# Substitutions in a minibinder against an ArsR/SmtB family regulator

## The starting design

The starting design is a 78-residue helical minibinder that rests its first and third helices against a metalloregulator ArsR/SmtB family transcription factor from Oscillibacter sp. All structures and binding effects described here are computed, not measured.

Target sequence: MIEQRQELNRVAGYFKVLSDCSRIRILTLLLNDEYCVNDLAACLGMSKSAVSHQLRILRSECLVKSHRVGKQVFYSISDTYVQETLTAGKKHILRYFGGGSNRNE

Starting binder sequence: SDDEIRLLVYFFRVMGAFLEKIAENPELFPNRESIREEFKEIVERVRKEDGIDEEEKELVLEVSEDDALDLLDRIFGE

In silico complex, binder last:
């Protein structure tokens, strides 16, 4: 009972962190490669401080991890569960859009 | 696309609110029908907050309801 409730809360927390456009855009980039703050900011058209803020949230929820190379800090997806959750959600949305009448590119 | 991201965010917000509700009130959801009713209520509540239109809501509800139930089954285990 207590363990199952804790598991539900943990999974709910993951979904709640994923329910933000800026965070999804960051995570989508991180699915493909590691990035530092400067590169994320450049790719997303966001300020460095805004990206840093979002990364702090993502790291505190264990969705991303970081490592240092010289003076730079690089961010990546923390594990395969996070990758699978994002991929499954994306697959759902694509399936639902794929039900439309426009099959041409 | 921006529309895909917007609907994906909506989907995740619904799922998060749903799982939180179950975690806080496990005694209120003794069967699949009560769980379905709560899921529909959460979908509508989040729709109003996010400005999601009715067609978008119905599509996300259609594809997400069974996944929400399946996720609960996986968490509670076998």
């Amino acid at each position: 009972m207590i363990e199952q409730r804790q598991e539900l809360n943990r999974v709910a927390g993951y979904f709640k962190v994923l329910s933000d456009c800026s965070r999804i855009r960051i995570l989508t980039l991180l699915l493909n490669d590691e990035y530092c703050v400067n590169d994320l900011a450049a790719c997303l058209g966001m300020s460095k401080s805004a990206v840093s803020h979002q990364l702090r949230i993502l790291r505190s929820e264990c969705l991303v991890k970081s490592h240092r190379v010289g003076k730079q800090v690089f961010y990546s997806i923390s594990d395969t569960y996070v990758q699978e959750t994002l991929t499954a959600g994306k697959k759902h949305i694509l399936r639902y859009f794929g039900g439309g009448s426009n099959r041409n590119e | 696309s921006d529309d895909e991201i917007r609907l994906l965010v909506y989907f995740f917000r619904v799922m998060g609110a749903f799982l939180e509700k179950i975690a806080e009130n496990p005694e209120l959801f003794p069967n699949r029908e009560s769980i379905r009713e709560e899921f529909k209520e959460i979908v509508e509540r989040v729709r109003k907050e996010d400005g999601i239109d009715e067609e978008e809501k119905e599509l996300v509800l259609e594809v997400s309801e069974d996944d929400a139930l399946d996720l609960l089954d996986r968490i509670f285990g076998e």

Helix 1 runs from the target's I93 and F97, past I24 and F15, to its L8. Helix 3 meets the target's H92 and Y96 at one end and its Q4, E7 and L8 at the other. Each variant is built from and compared with the reference, the best design so far.

## I to M at position 22, V to M at position 63

Binder I22 grazes target L8, while binder V63 lies against target H92 and Y96, with a backbone hydrogen bond to H92. The pair is predicted to improve binding and becomes the reference.

M22 settles against target L8, and M63 against target H92 and I93, without the hydrogen bond. Methionine's flexible reach may suit both sites, though neither substitution is tested alone.

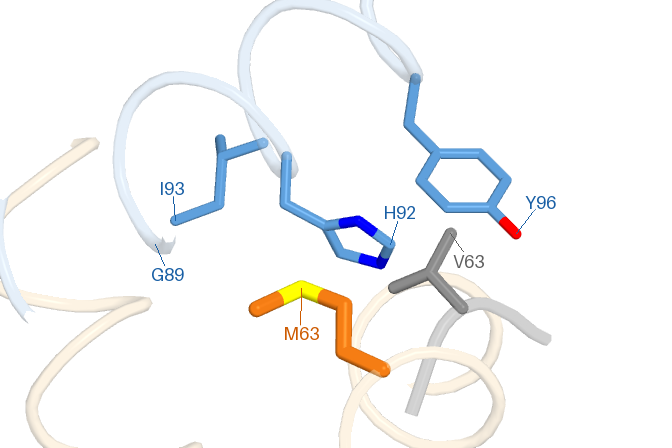
V to M at position 63 beside target G89, H92, I93 and Y96, with the old side chain gray, the new one orange and target residues blue. These views use one predicted model apiece and draw its polar contacts as dashes; the description keeps to bonds found in a majority of the models.

## G to A at position 16

Binder G16, in helix 1, only brushes target A12 and F15. Alanine is computed to be favorable and is carried forward.

A16 contacts target F15 and K16. Its methyl group probably fills a small gap, and alanine also supports a helix better than glycine does.

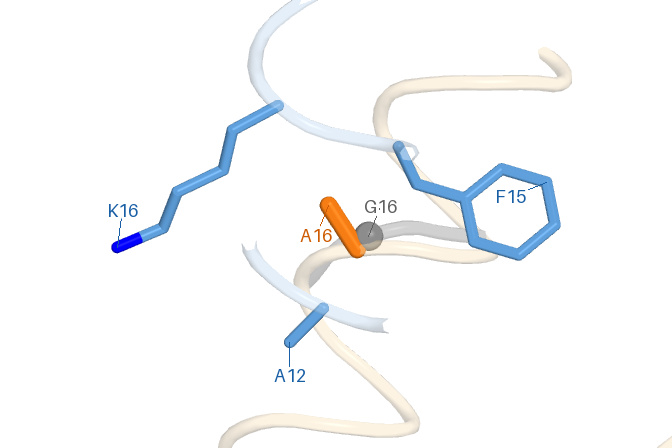
G to A at position 16, with target A12, F15 and K16.

## E to Q at position 55, L to R at position 59

In helix 3, binder E55 hydrogen-bonds to target Y96, which binder L59 also touches. The modelled interface deteriorates, so the reference stands.

The binder moves, Q55 has no stable contact, and R59 only skims target Y96 and F97. Losing the hydrogen bond or placing a charge on this aromatic patch could be responsible.

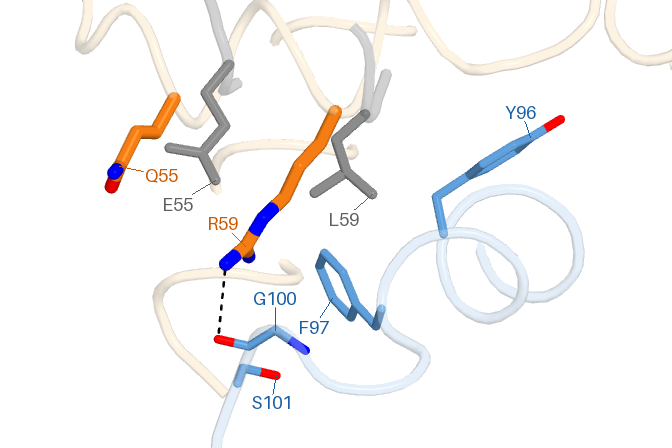
L to R at position 59 and E to Q at position 55 near target Y96 and F97, with the old binder overlaid on the new pose.

## D to R at position 3, I to D at position 5, L to V at position 19

Binder D3 touches target F97, binder I5 covers target C21, I24, R25 and T28, and binder L19 meets target V11, A12 and F15. This variant is predicted to boost binding and becomes the reference.

R3 stays on target F97, and V19 adds target L8. D5 retains target I24 and forms a salt bridge with target K90, as does binder E4. Charge pairing may contribute, but the credit cannot be divided.

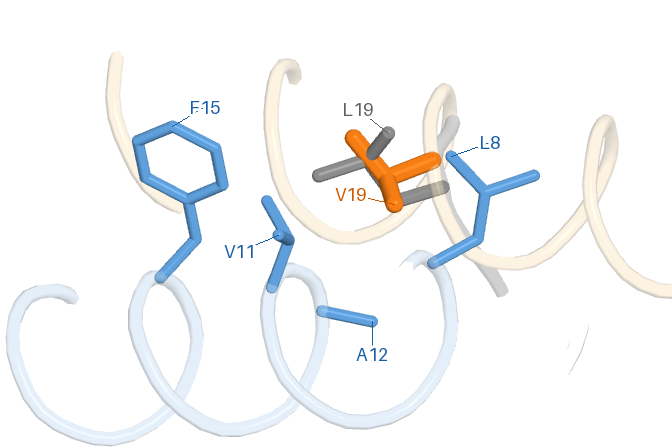
L to V at position 19, with target L8, V11, A12 and F15.

## L to V at position 7, V to R at position 19

Binder L7 rests on target I93 and F97, and binder V19 on target L8, V11, A12 and F15. The pair is predicted to diminish binding sharply and is dropped.

The binder repositions. V7 keeps the same partners, while R19 loses target L8. A charge on this nonpolar surface is a plausible cost, although the shorter V7 may share the blame.

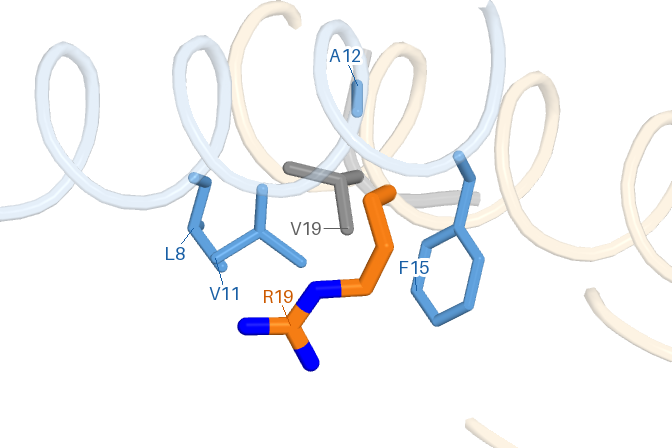
V to R at position 19, with target L8, V11, A12 and F15.

## L to I at position 7, F to Y at position 12

Binder L7 contacts target I93 and F97, while binder F12 sits among target F15, L18, S19, I24, T85 and L86. The change is computed to be unfavorable and is not kept.

I7 preserves its contacts, but Y12 loses target T85 and L86. The added hydroxyl may fit this largely nonpolar pocket poorly; branching at position 7 could also matter.

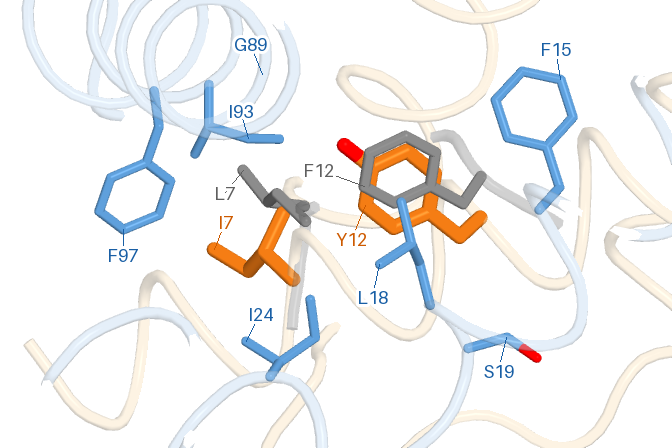
F to Y at position 12 and L to I at position 7, with target F15, L18, S19, I24, I93 and F97.

## R to K at position 13, E to K at position 54, L to Y at position 59

Binder R13 touches target S19, binder E54 has no lasting target contact, and binder L59 lies against target H92, I93, Y96 and F97. Predicted binding is essentially unchanged, and the reference remains.

K13 keeps target S19, and K54 stays unengaged. Y59 adds a hydrogen bond to target H92. Binder D2 and D5 gain salt bridges to target R25 while binder E4 loses target K90, so gains and losses may cancel.

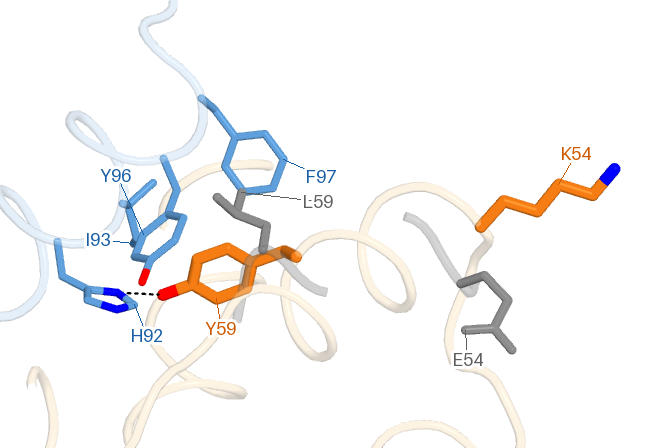
L to Y at position 59 and E to K at position 54, with target H92, I93, Y96 and F97 and the old binder overlaid on the new pose.

## E to D at position 55

Binder E55 now leans on target Y96 and F97. Shortening it makes little difference to predicted binding, and glutamate stays.

D55 touches only target F97, suggesting that the Y96 contact is dispensable here.

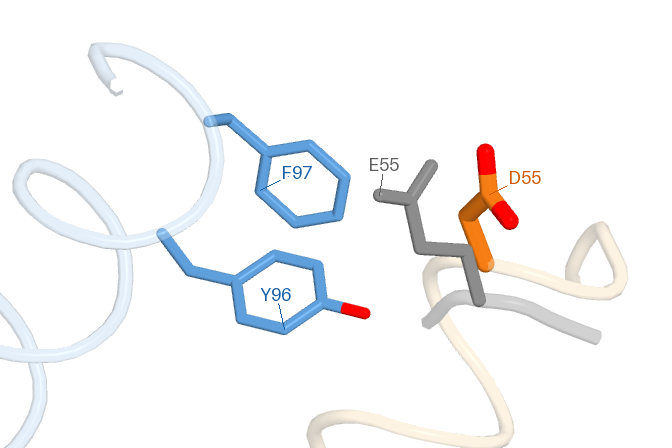
E to D at position 55, with target Y96 and F97.

## L to Y at position 59, I to V at position 75

Binder L59 contacts target H92, I93, Y96 and F97, and binder I75 meets target E7 and L8. The modelled interface holds level, leaving the reference in place.

In a shifted pose, Y59 hydrogen-bonds to target H92 but loses F97, and V75 moves to target Y81 and E84. The new contacts seem merely to replace the old.

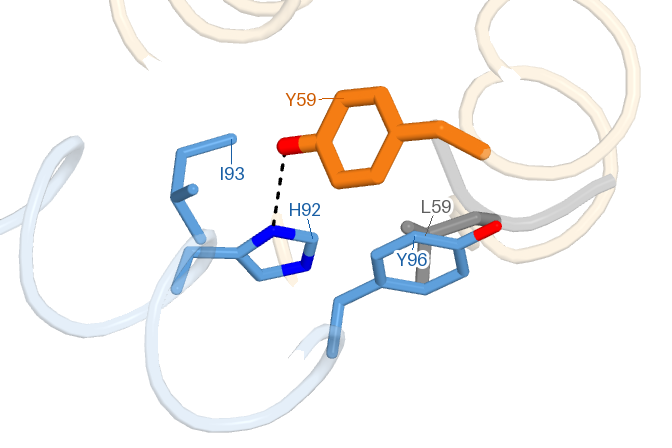
L to Y at position 59, with target H92, I93 and Y96 and the old binder overlaid on the new pose.

## E to Q at position 20, V to A at position 43, L to Y at position 59

Binder E20 forms a salt bridge with target K16, binder V43 in helix 2 has no steady target partner, and binder L59 covers the target's H92 to F97 patch. The combination is predicted to impair binding severely and is rejected.

Q20 hydrogen-bonds to target K16, and A43 remains unengaged. With the binder displaced, Y59 leaves target H92 and I93 and bonds to the backbone of Y96 and F97. Since Y59 is tolerated in earlier variants, it is unlikely to be the sole cause.

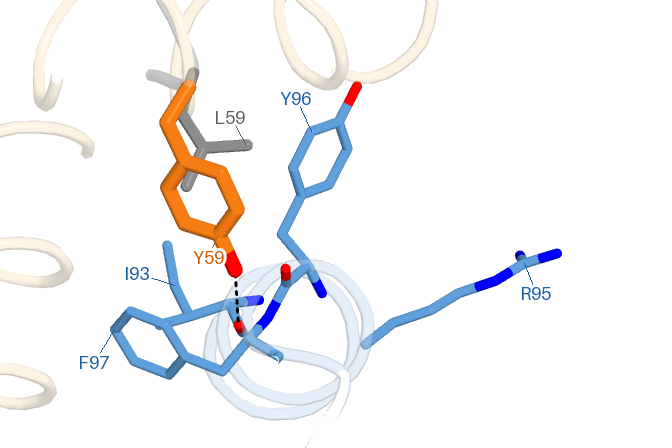
L to Y at position 59, with target I93, R95, Y96 and F97 and the old binder overlaid on the new pose.

## F to T at position 12, E to L at position 20, M to L at position 63

Binder F12 fills the pocket beside target F15, binder E20 pairs with target K16, and binder M63 touches target H92 and I93. The modelled interface deteriorates markedly, and the reference is retained.

The binder sits differently: T12 reaches only target L18, L20 only target A12, and L63 only target H92. Emptying the pocket is a likely cost, compounded perhaps by the other losses.

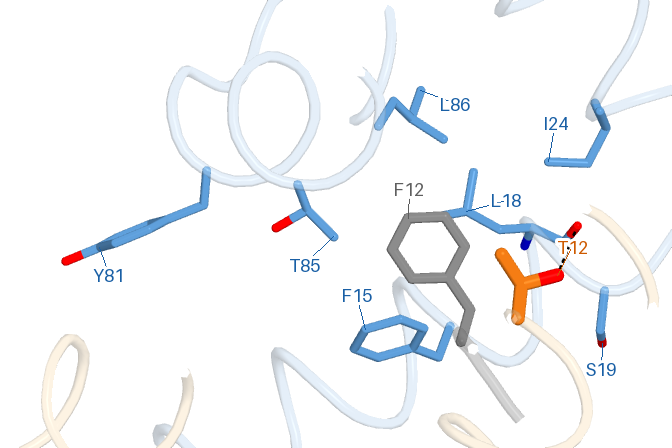
F to T at position 12, with target F15, L18, S19, I24, T85 and L86.

## F to H at position 11, I to Q at position 75

Binder F11 lies on target T85, and binder I75 on target E7 and L8. These substitutions are predicted to diminish binding and are discarded.

H11 makes no consistent contact, and Q75 just grazes target E7. Both replace nonpolar groups with polar ones, apparently without finding compensating partners.

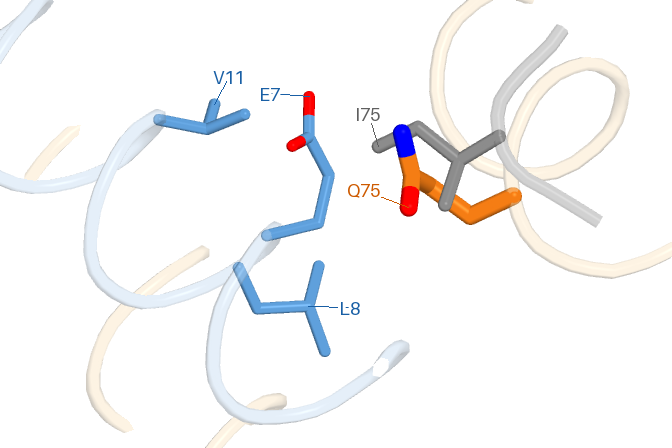
I to Q at position 75, with target E7, L8 and V11.

## E to Q at position 20

Binder E20 holds a salt bridge to target K16. With glutamine alone, predicted binding stays about the same, and the reference keeps E20.

Q20 hydrogen-bonds to the lysine, which appears sufficient. The earlier severe decline involving Q20 may therefore reflect A43, perhaps through the binder's fold, or the combination of substitutions.

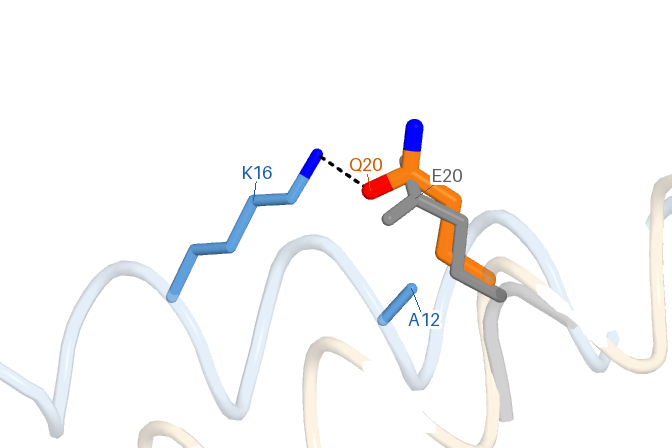
E to Q at position 20, with target A12 and K16.

## F to V at position 12

Binder F12 contacts target F15, L18, S19, I24, T85 and L86. Valine is computed to be strongly unfavorable and is not adopted.

No reliable binding arrangement emerges, so new contacts cannot be assigned. This single substitution isolates the importance of F12: a small nonpolar side chain probably cannot fill the ring's space.

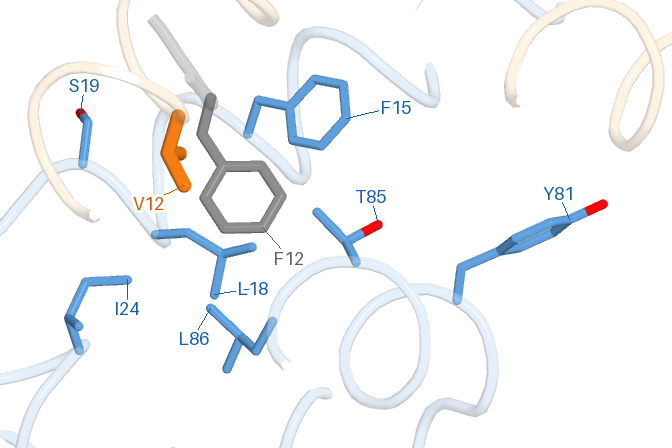
F to V at position 12, with target F15, L18, S19, I24, T85 and L86.

## V to W at position 19, I to V at position 75

Binder V19 meets target L8, V11, A12 and F15, and binder I75 meets target E7 and L8. The pair is computed to be roughly neutral, so the reference continues.

W19 keeps valine's partners, while V75 disengages. Position 19 seems to accommodate bulk, which suggests that arginine's earlier difficulty, if any, lies in its charge.

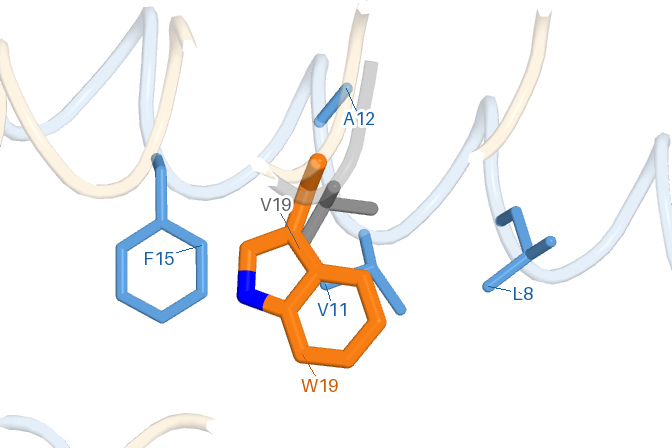
V to W at position 19, with target L8, V11, A12 and F15.

## L to D at position 8, A to Y at position 23, E to Q at position 55

Binder L8 nestles against target L86, G89, K90 and I93. Binder A23 touches the target's own L8, and binder E55 touches target Y96 and F97. The variant is predicted to impair binding greatly and is set aside.

The pose changes, and D8 retains only a salt bridge to target K90. Y23 contacts target R5, L8 and N9, with a backbone hydrogen bond to R5, while Q55 detaches. The new polar bonds probably cannot repay the leucine's lost packing, though its role is not isolated.

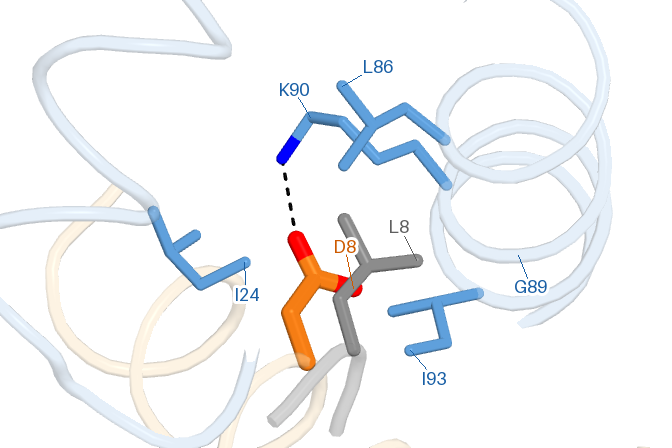
L to D at position 8, with target I24, L86, G89, K90 and I93.

## D to Q at position 5, E to K at position 20, E to A at position 55

Binder D5 touches target I24 and pairs with K90, binder E20 pairs with target K16, and binder E55 rests on target Y96 and F97. Removing these acids is predicted to diminish binding, and the reference is unchanged.

The binder shifts. Q5 contacts target I24 and R25, K20 turns to target A12, and A55 loses contact. Lost pairing with the target's lysines, and possibly repulsion between binder K20 and target K16, may explain the decline.

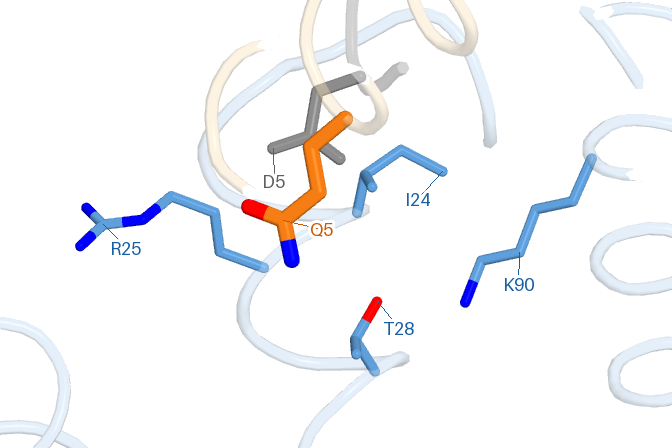
D to Q at position 5, with target I24, R25, T28 and K90.

## What this target wants from a binder

The best design carries R3, D5, A16, V19, M22 and M63. Its predicted binding is far better than the starting design's, and its interface is modelled with confidence.

Final binder sequence: SDREDRLLVYFFRVMAAFVEKMAENPELFPNRESIREEFKEIVERVRKEDGIDEEEKELVLEMSEDDALDLLDRIFGE

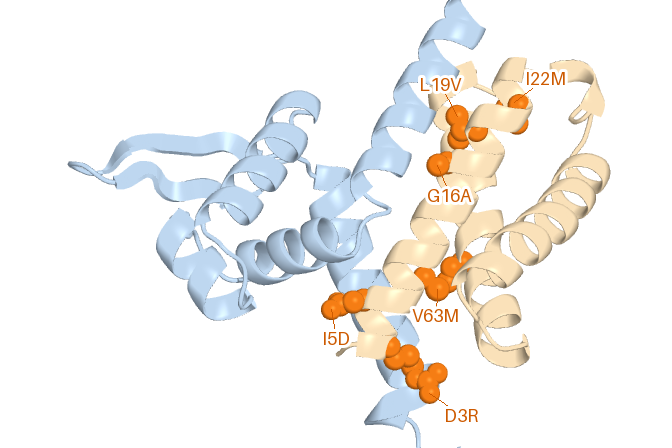
The final complex, with the target pale blue, the binder pale orange and side chains that differ from the start as orange spheres.

The predictions favor a nonpolar face on helix 1, centered on phenylalanine at position 12 in the pocket around target F15, L18 and I24. Alanine is preferred to glycine at position 16. The better designs also keep leucines at positions 7 and 8 beside target I93, F11 on target T85, and a nonpolar residue at 19, where size seems flexible.

Methionines at binder positions 22 and 63 are favored as a pair. In helix 3, leucine or sometimes tyrosine at 59 suits the patch around target H92 and Y96. At the edges, binder E4 and D5 complement target K90, although the E4 bridge can be lost without a net predicted cost. Glutamate or glutamine at 20 serves target K16, and either acid suits 55.

The clearest thing to avoid is a small side chain at binder position 12. Variants with charges at 8, 19 or 59, polar replacements at 11 and 75, or no partner for target K16 also fare worse in the predictions, though each of these changes comes with others.